The target is the VapC45 PIN like domain-containing protein.

Target sequence: MTTTPPNVPETPTFFTDECLGRLVPHALKAAGLSVEMYADWFDPGVPDTEWIPFAHERGWVILTKDAMIGRRPNGQAAIAQVEARVFIFASSGVAHTFISAAFIQAHPKMVELATATAPPFIAKVYKSGEVKLWKDSSALRDIVSKYADDQETS

Starting minibinder sequence: NRKKLIRKVEKQQFRALVKFLKKHGKIHEEYAGDREDLSPKEKKAYMAALRKLGKQYEKKSRKIQKQLQ

All structures here are computed rather than measured, so read every effect on binding as a prediction.

## Round 1: Tyr46→Trp

Is the binder predicted to bind worse after Tyr46→Trp than the starting design does? Yes, it is expected to bind worse. Tyr46, in the binder's second helix, rests against the target's Phe54 and Arg58 and hydrogen bonds to Arg58. The variant has no reliable modelled placement, so its contacts are unknown, but the missing hydroxyl or the larger ring may be responsible. The starting design remains the current lead.

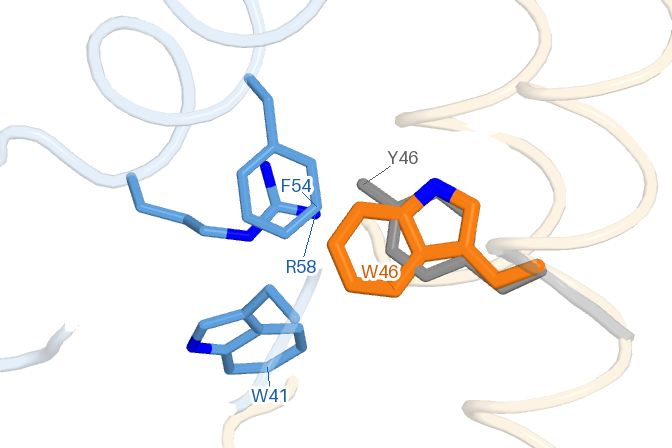
Tyr46→Trp is laid onto the starting pose near target Trp41, Phe54 and Arg58, with the old side chain gray, the new one orange and target residues blue. Throughout, dashed lines are the polar contacts of just the one model drawn; the text follows the consensus of the predictions, so the two can differ.

## Round 2: Tyr57→His

Does the Tyr57→His variant represent an improvement in predicted binding? No, it is neither better nor worse. Tyr57, in the binder's second helix, lies against target Thr49, which the smaller histidine only grazes. This suggests that close packing here contributes little. The edit is not kept.

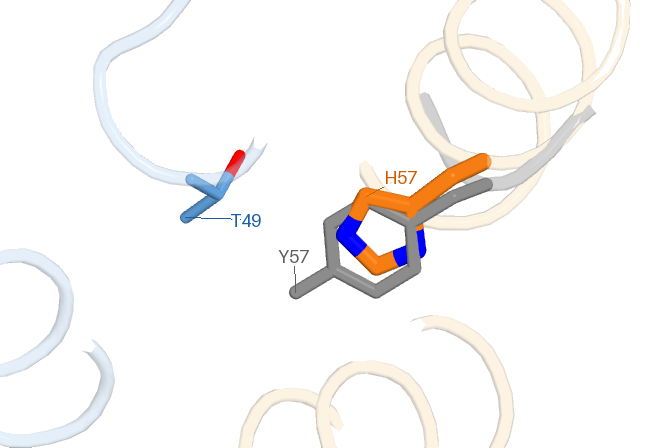
Tyr57→His is shown beside target Thr49.

## Round 3: Leu21→Tyr

How does the Leu21→Tyr variant fare compared with the current lead? It is predicted to fare far worse. Leu21, in the binder's first helix, nestles among the target's Pro53, Gln81 and Val82. With tyrosine, the binder's position becomes uncertain. A long, rigid ring with a polar tip probably fits poorly where a compact aliphatic group sat, and Leu21 stays.

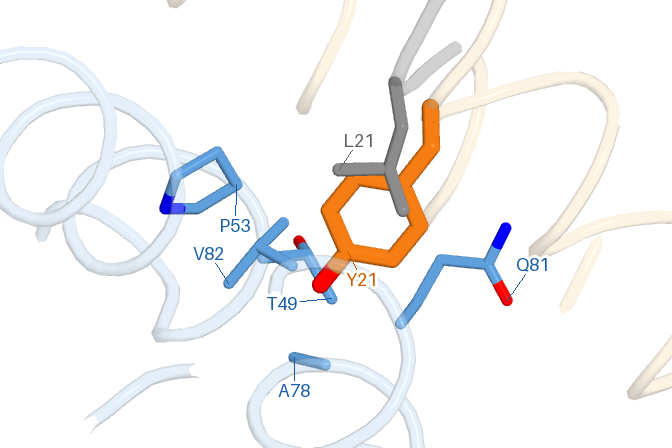
Leu21→Tyr appears among target Thr49, Pro53, Ala78, Gln81 and Val82.

## Round 4: Glu58→Ile

Does Glu58→Ile make this a weaker binder? Yes, much weaker in the prediction. Glu58, in the binder's second helix, touches target Pro47 and sits near the like charge of target Glu50. Removing that repulsion looks helpful on paper, yet no dependable complex emerges. Perhaps glutamate's shape and charge together support the helix or its placement, and the edit is dropped.

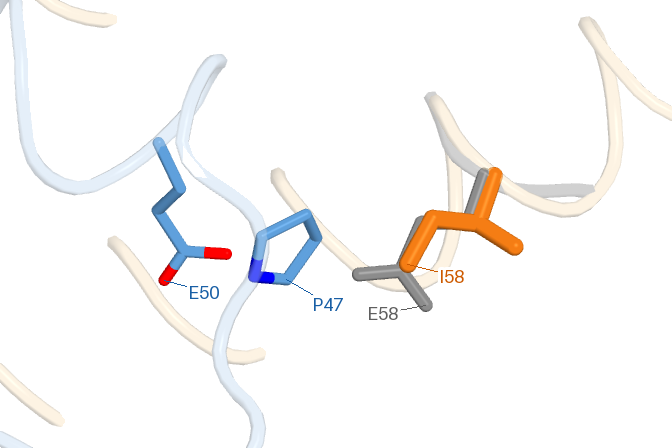
Glu58→Ile is overlaid on the earlier pose near target Pro47 and Glu50.

## Round 5: Lys11→Tyr

What does Lys11→Tyr do to binding? It weakens predicted binding. Lys11, in the binder's first helix, lies against Asp150 and Gln151 in the target's acidic tail. The tyrosine's contacts cannot be assigned with confidence, but losing a positive charge beside that tail is a plausible cost. Lysine is retained.

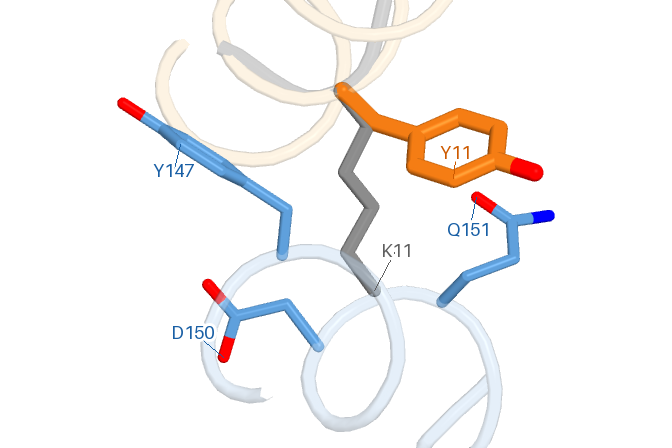
Lys11→Tyr is shown with target Tyr147, Asp150 and Gln151.

## Round 6: Glu36→Ile

Does Glu36→Ile sacrifice binding strength? Yes, a great deal of predicted strength is lost. Glu36 sits in the binder's loop and makes no lasting contact with the target, and the variant cannot be placed reliably. Contacts do not explain the result, though a greasy, branched side chain may disturb a polar loop. The current lead stands.

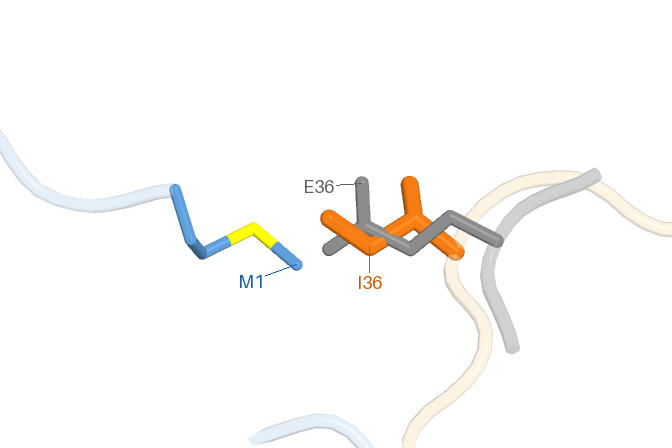
Glu36→Ile is laid onto the earlier pose, with target Met1 drawn.

## Round 7: His28→Phe

Is the binder worse after His28→Phe than the current lead? Yes, it is predicted to bind far worse. His28, late in the binder's first helix, leans on target Glu57. The variant has no trustworthy bound arrangement. A larger, wholly nonpolar ring may be a poor neighbor for that carboxylate, and histidine stays.

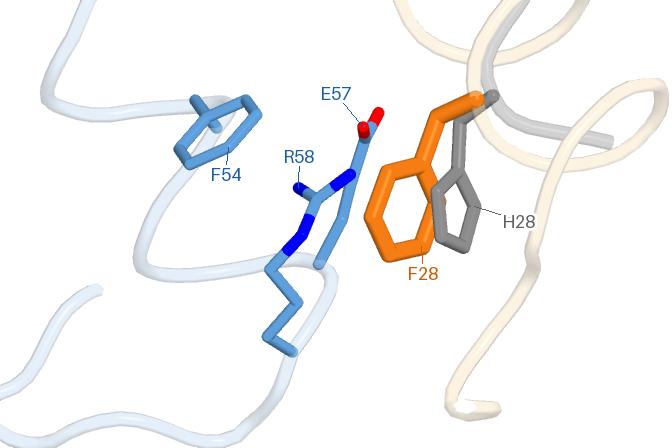
His28→Phe is superimposed on the earlier pose beside target Phe54, Glu57 and Arg58.

## Round 8: Glu58→Asp

Does the Glu58→Asp variant improve binding to the target? No, the prediction is a large regression. Aspartate keeps the negative charge but is one carbon shorter, so it might not reach target Pro47 as glutamate does, although the model is too uncertain to tell. Charge alone appears insufficient, and the edit is set aside.

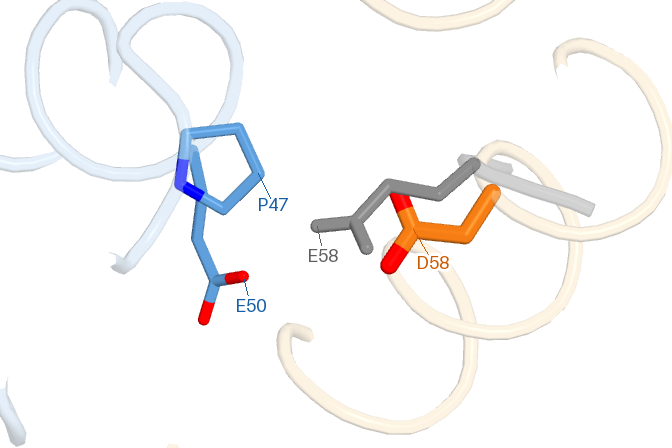
Glu58→Asp is shown near target Pro47 and Glu50.

## Round 9: Glu58→Asn

How does Glu58→Asn fare against the current lead? Far worse, by prediction. Asparagine removes the like charge near target Glu50 but also shortens the side chain that met target Pro47. No convincing pose results, and any electrostatic relief seems to be outweighed. Glutamate remains.

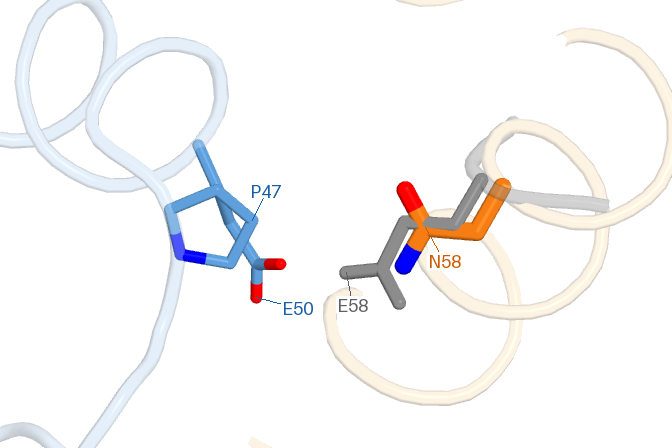
Glu58→Asn is placed on the earlier pose beside target Pro47 and Glu50.

## Round 10: Phe14→Met

Does Phe14→Met weaken the binder's hold on the target? Yes, the predicted hold is far weaker. Phe14, in the binder's first helix, covers the target's Val144, Tyr147 and Ala148. Methionine's contacts are unresolved. Though hydrophobic, its flexible chain probably cannot replace a broad, flat ring on this patch, and Phe14 is kept.

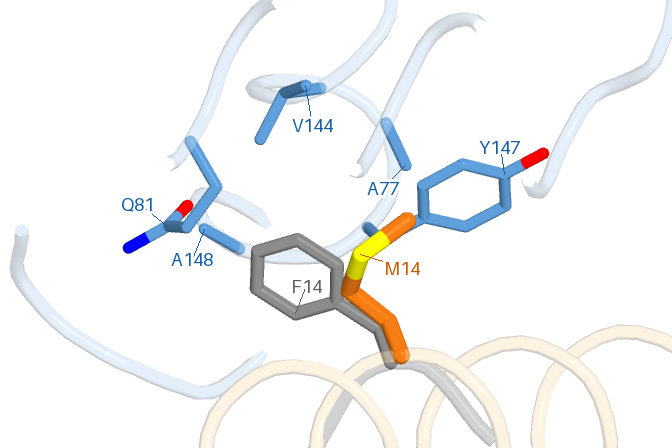
Phe14→Met is overlaid on the earlier pose among target Ala77, Gln81, Val144, Tyr147 and Ala148.

## Round 11: Leu50→Met

What effect does Leu50→Met have on binding? It is expected to weaken it. Leu50, in the binder's second helix, presses on target Phe54 alongside binder Tyr46 and Met47. The variant's placement is uncertain, but branched leucine may offer that ring a firmer surface than methionine does. The edit is discarded.

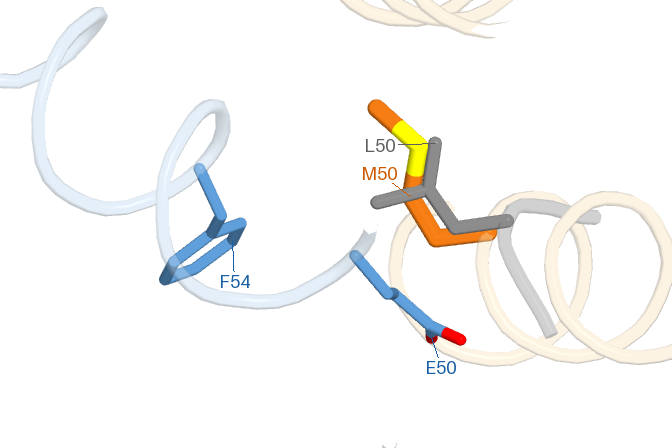
Leu50→Met appears with target Glu50 and Phe54.

## Round 12: Glu10→Gln

Does Glu10→Gln give up binding strength? Yes, computed strength falls sharply. Glu10, in the binder's first helix, lies against target Tyr147, and no reliable contacts are available for glutamine. Since the two are nearly the same size, the charge may be what matters, perhaps by pairing with the binder's nearby basic residues. Glu10 stays.

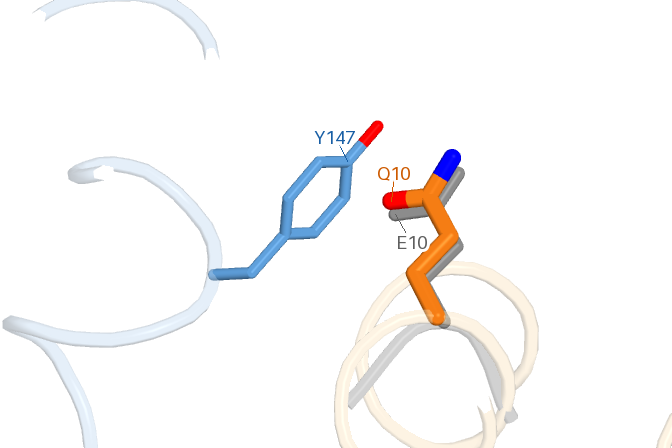
Glu10→Gln is laid onto the earlier pose next to target Tyr147.

## Round 13: Glu58→Gln

Is the design a worse binder after Glu58→Gln? Yes, it is predicted to bind far worse than the current lead. Glutamine has the length to reach target Pro47 and no charge to repel target Glu50, yet it gives no dependable pose. Together with the isoleucine, aspartate and asparagine results, this suggests that both length and charge matter, for reasons the contacts do not reveal. The current lead is unchanged.

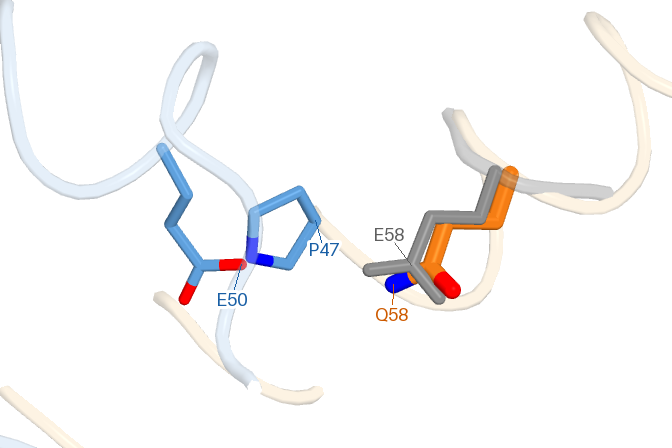
Glu58→Gln is superimposed on the earlier pose near target Pro47 and Glu50.

## Round 14: Glu36→Lys

Does the Glu36→Lys variant represent an improvement in binding? Yes, a predicted improvement. Neither side chain at this binder loop position touches the target consistently, so contacts offer no explanation. Unlike isoleucine, lysine keeps the loop polar, and its positive charge may suit the target's largely acidic binding surface from a distance. This variant becomes the current lead.

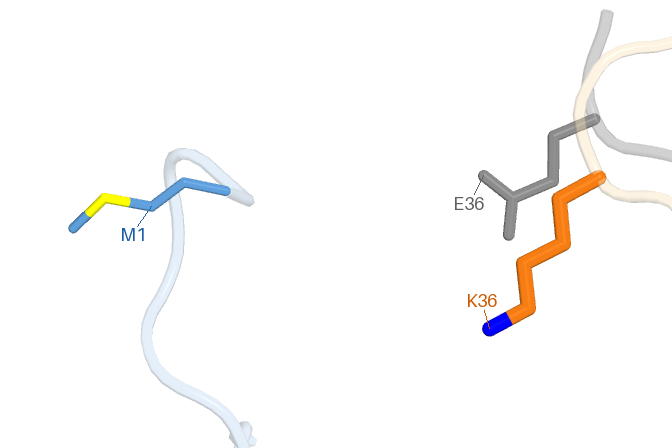
Glu36→Lys is shown with target Met1.

## Round 15: Gly25→Arg

How does the Gly25→Arg variant fare compared with the current lead? It fares better in the prediction. Gly25, in the binder's first helix, scarcely reaches target Glu57, whereas arginine forms a salt bridge with it. Arginine also favors a helix more than glycine does, so either effect could contribute. The edit joins Lys36 in the current lead.

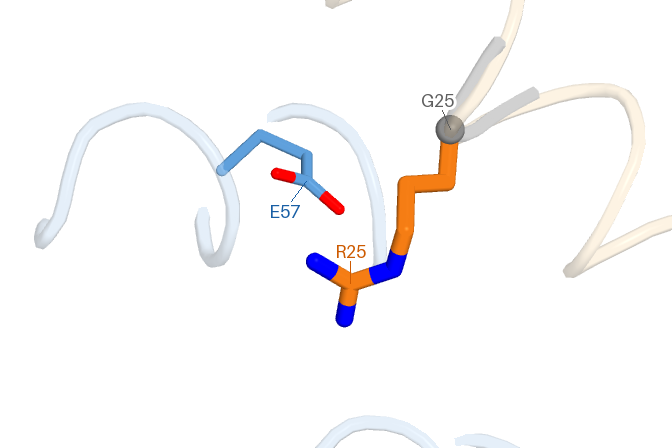
Gly25→Arg appears beside target Glu57.

## Round 16: Phe20→Tyr

Does Phe20→Tyr make this a weaker binder? No, it is predicted to be a far stronger one. In the current lead, Phe20 of the first helix rests against target Thr49 and Glu50. Tyrosine still lies against Thr49 and adds a hydrogen bond to its backbone, while binder His24 gains one to the backbone of target Glu50. The added hydroxyl probably anchors the helix so that both bonds can form. The edit is carried forward with Arg25 and Lys36.

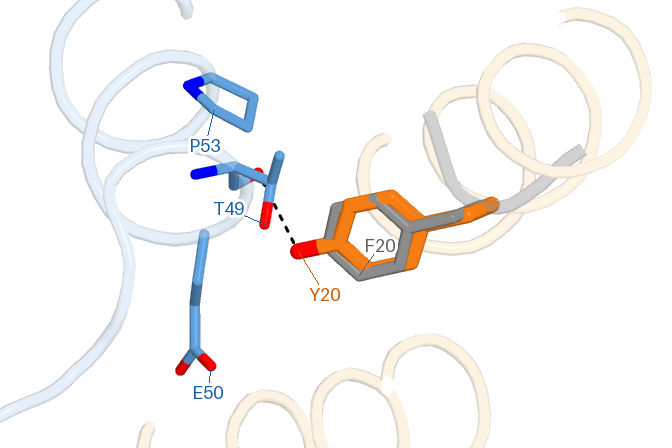
Phe20→Tyr is shown with target Thr49, Glu50 and Pro53.

## Round 17: His28→Gly

What does His28→Gly do to binding? Nothing notable, as predicted binding holds steady. The contact with target Glu57 disappears, while binder Lys11 picks up one with target Asp150. The histidine seems dispensable in this design, which hints that phenylalanine's earlier cost came from what it added. The current lead keeps His28.

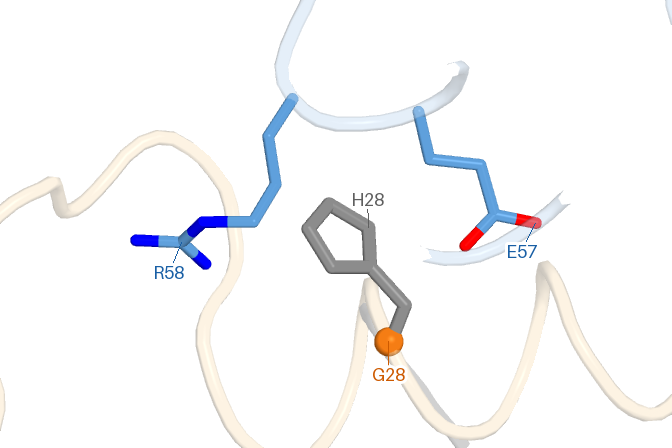
His28→Gly appears near target Glu57 and Arg58.

## Round 18: Arg51→Lys

Does Arg51→Lys sacrifice binding strength? Yes, the predicted loss is large. Arg51, in the binder's second helix, lies against target Val46 and forms a salt bridge with target Glu50. Lysine pairs with target Asp43 instead, and binder His24 loses its hydrogen bond to the Glu50 backbone. Arginine's longer reach and broad charged tip seem to organize this region in a way that charge alone cannot. Arg51 is retained.

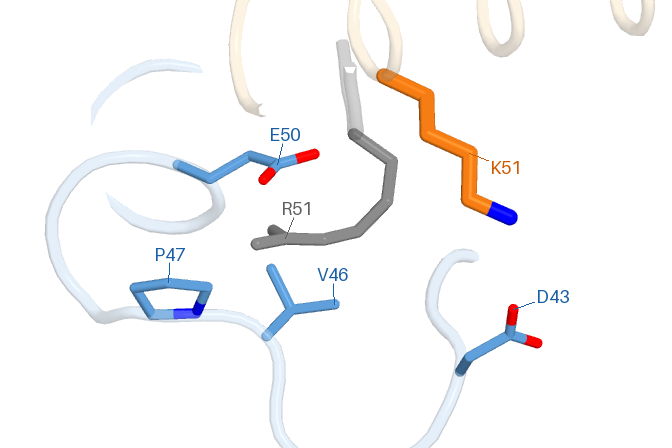
Arg51→Lys is shown among target Asp43, Val46, Pro47 and Glu50.

## Round 19: Leu17→Trp

Is the binder worse after Leu17→Trp than the current lead? Yes, it is expected to bind far worse. Leu17, in the binder's first helix, fits against target Thr49 and Ala77. Tryptophan keeps Thr49 and trades Ala77 for the target's Pro53, Ala78 and Gln81. Meanwhile, binder Val18 loses its contact with Gln81, and binder His24 its hydrogen bond to the backbone of target Glu50. The bulky ring probably makes room at its neighbors' expense, and Leu17 stays.

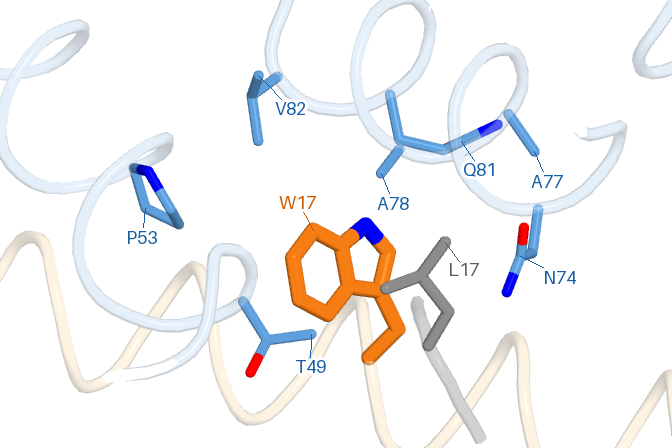
Leu17→Trp appears among target Thr49, Pro53, Asn74, Ala77, Ala78, Gln81 and Val82.

## What this target wants

The best design overall carries Phe20→Tyr + Gly25→Arg + Glu36→Lys. It is predicted to bind far better than the starting design, and its interface is modelled with confidence.

Final sequence: NRKKLIRKVEKQQFRALVKYLKKHRKIHEEYAGDRKDLSPKEKKAYMAALRKLGKQYEKKSRKIQKQLQ

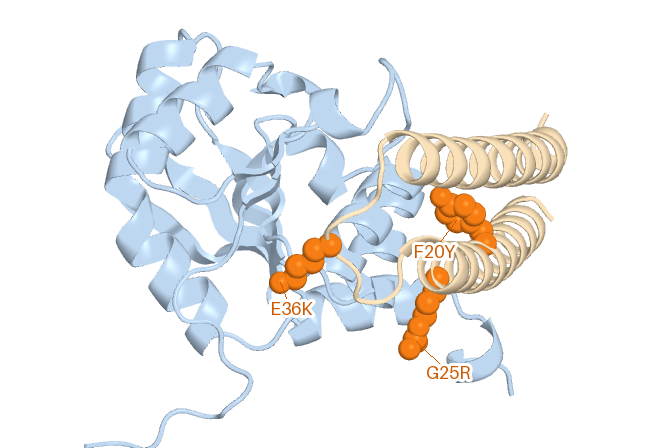
The whole final complex shows the target in pale blue and the binder in pale orange, with the side chains changed from the start as orange spheres.

On the binder's first helix, the predictions favor an aromatic Phe14 against target Val144, Tyr147 and Ala148, and compact leucines at positions 17 and 21. Tyr20, the source of the largest gain, joins His24 in hydrogen bonding to the target's backbone at Thr49 and Glu50. On the second helix, they favor Tyr46 and Leu50 around target Phe54, and arginine at position 51 to pair with target Glu50.

Positive charge is favored at binder positions 11, 25 and 36, although Lys36 makes no steady contact and the Arg25 salt bridge is not seen in the final model. The binder's Glu10 and Glu58 are preferred over every replacement tried, despite the acidic target. Its position 57 tolerates histidine and position 28 glycine, without benefit.

The predictions argue against large rings at binder positions 17 and 21, phenylalanine at 28 and isoleucine in the loop at 36. They also discourage assuming that a conservative swap is safe, since glutamate to glutamine and arginine to lysine both carry heavy predicted costs here.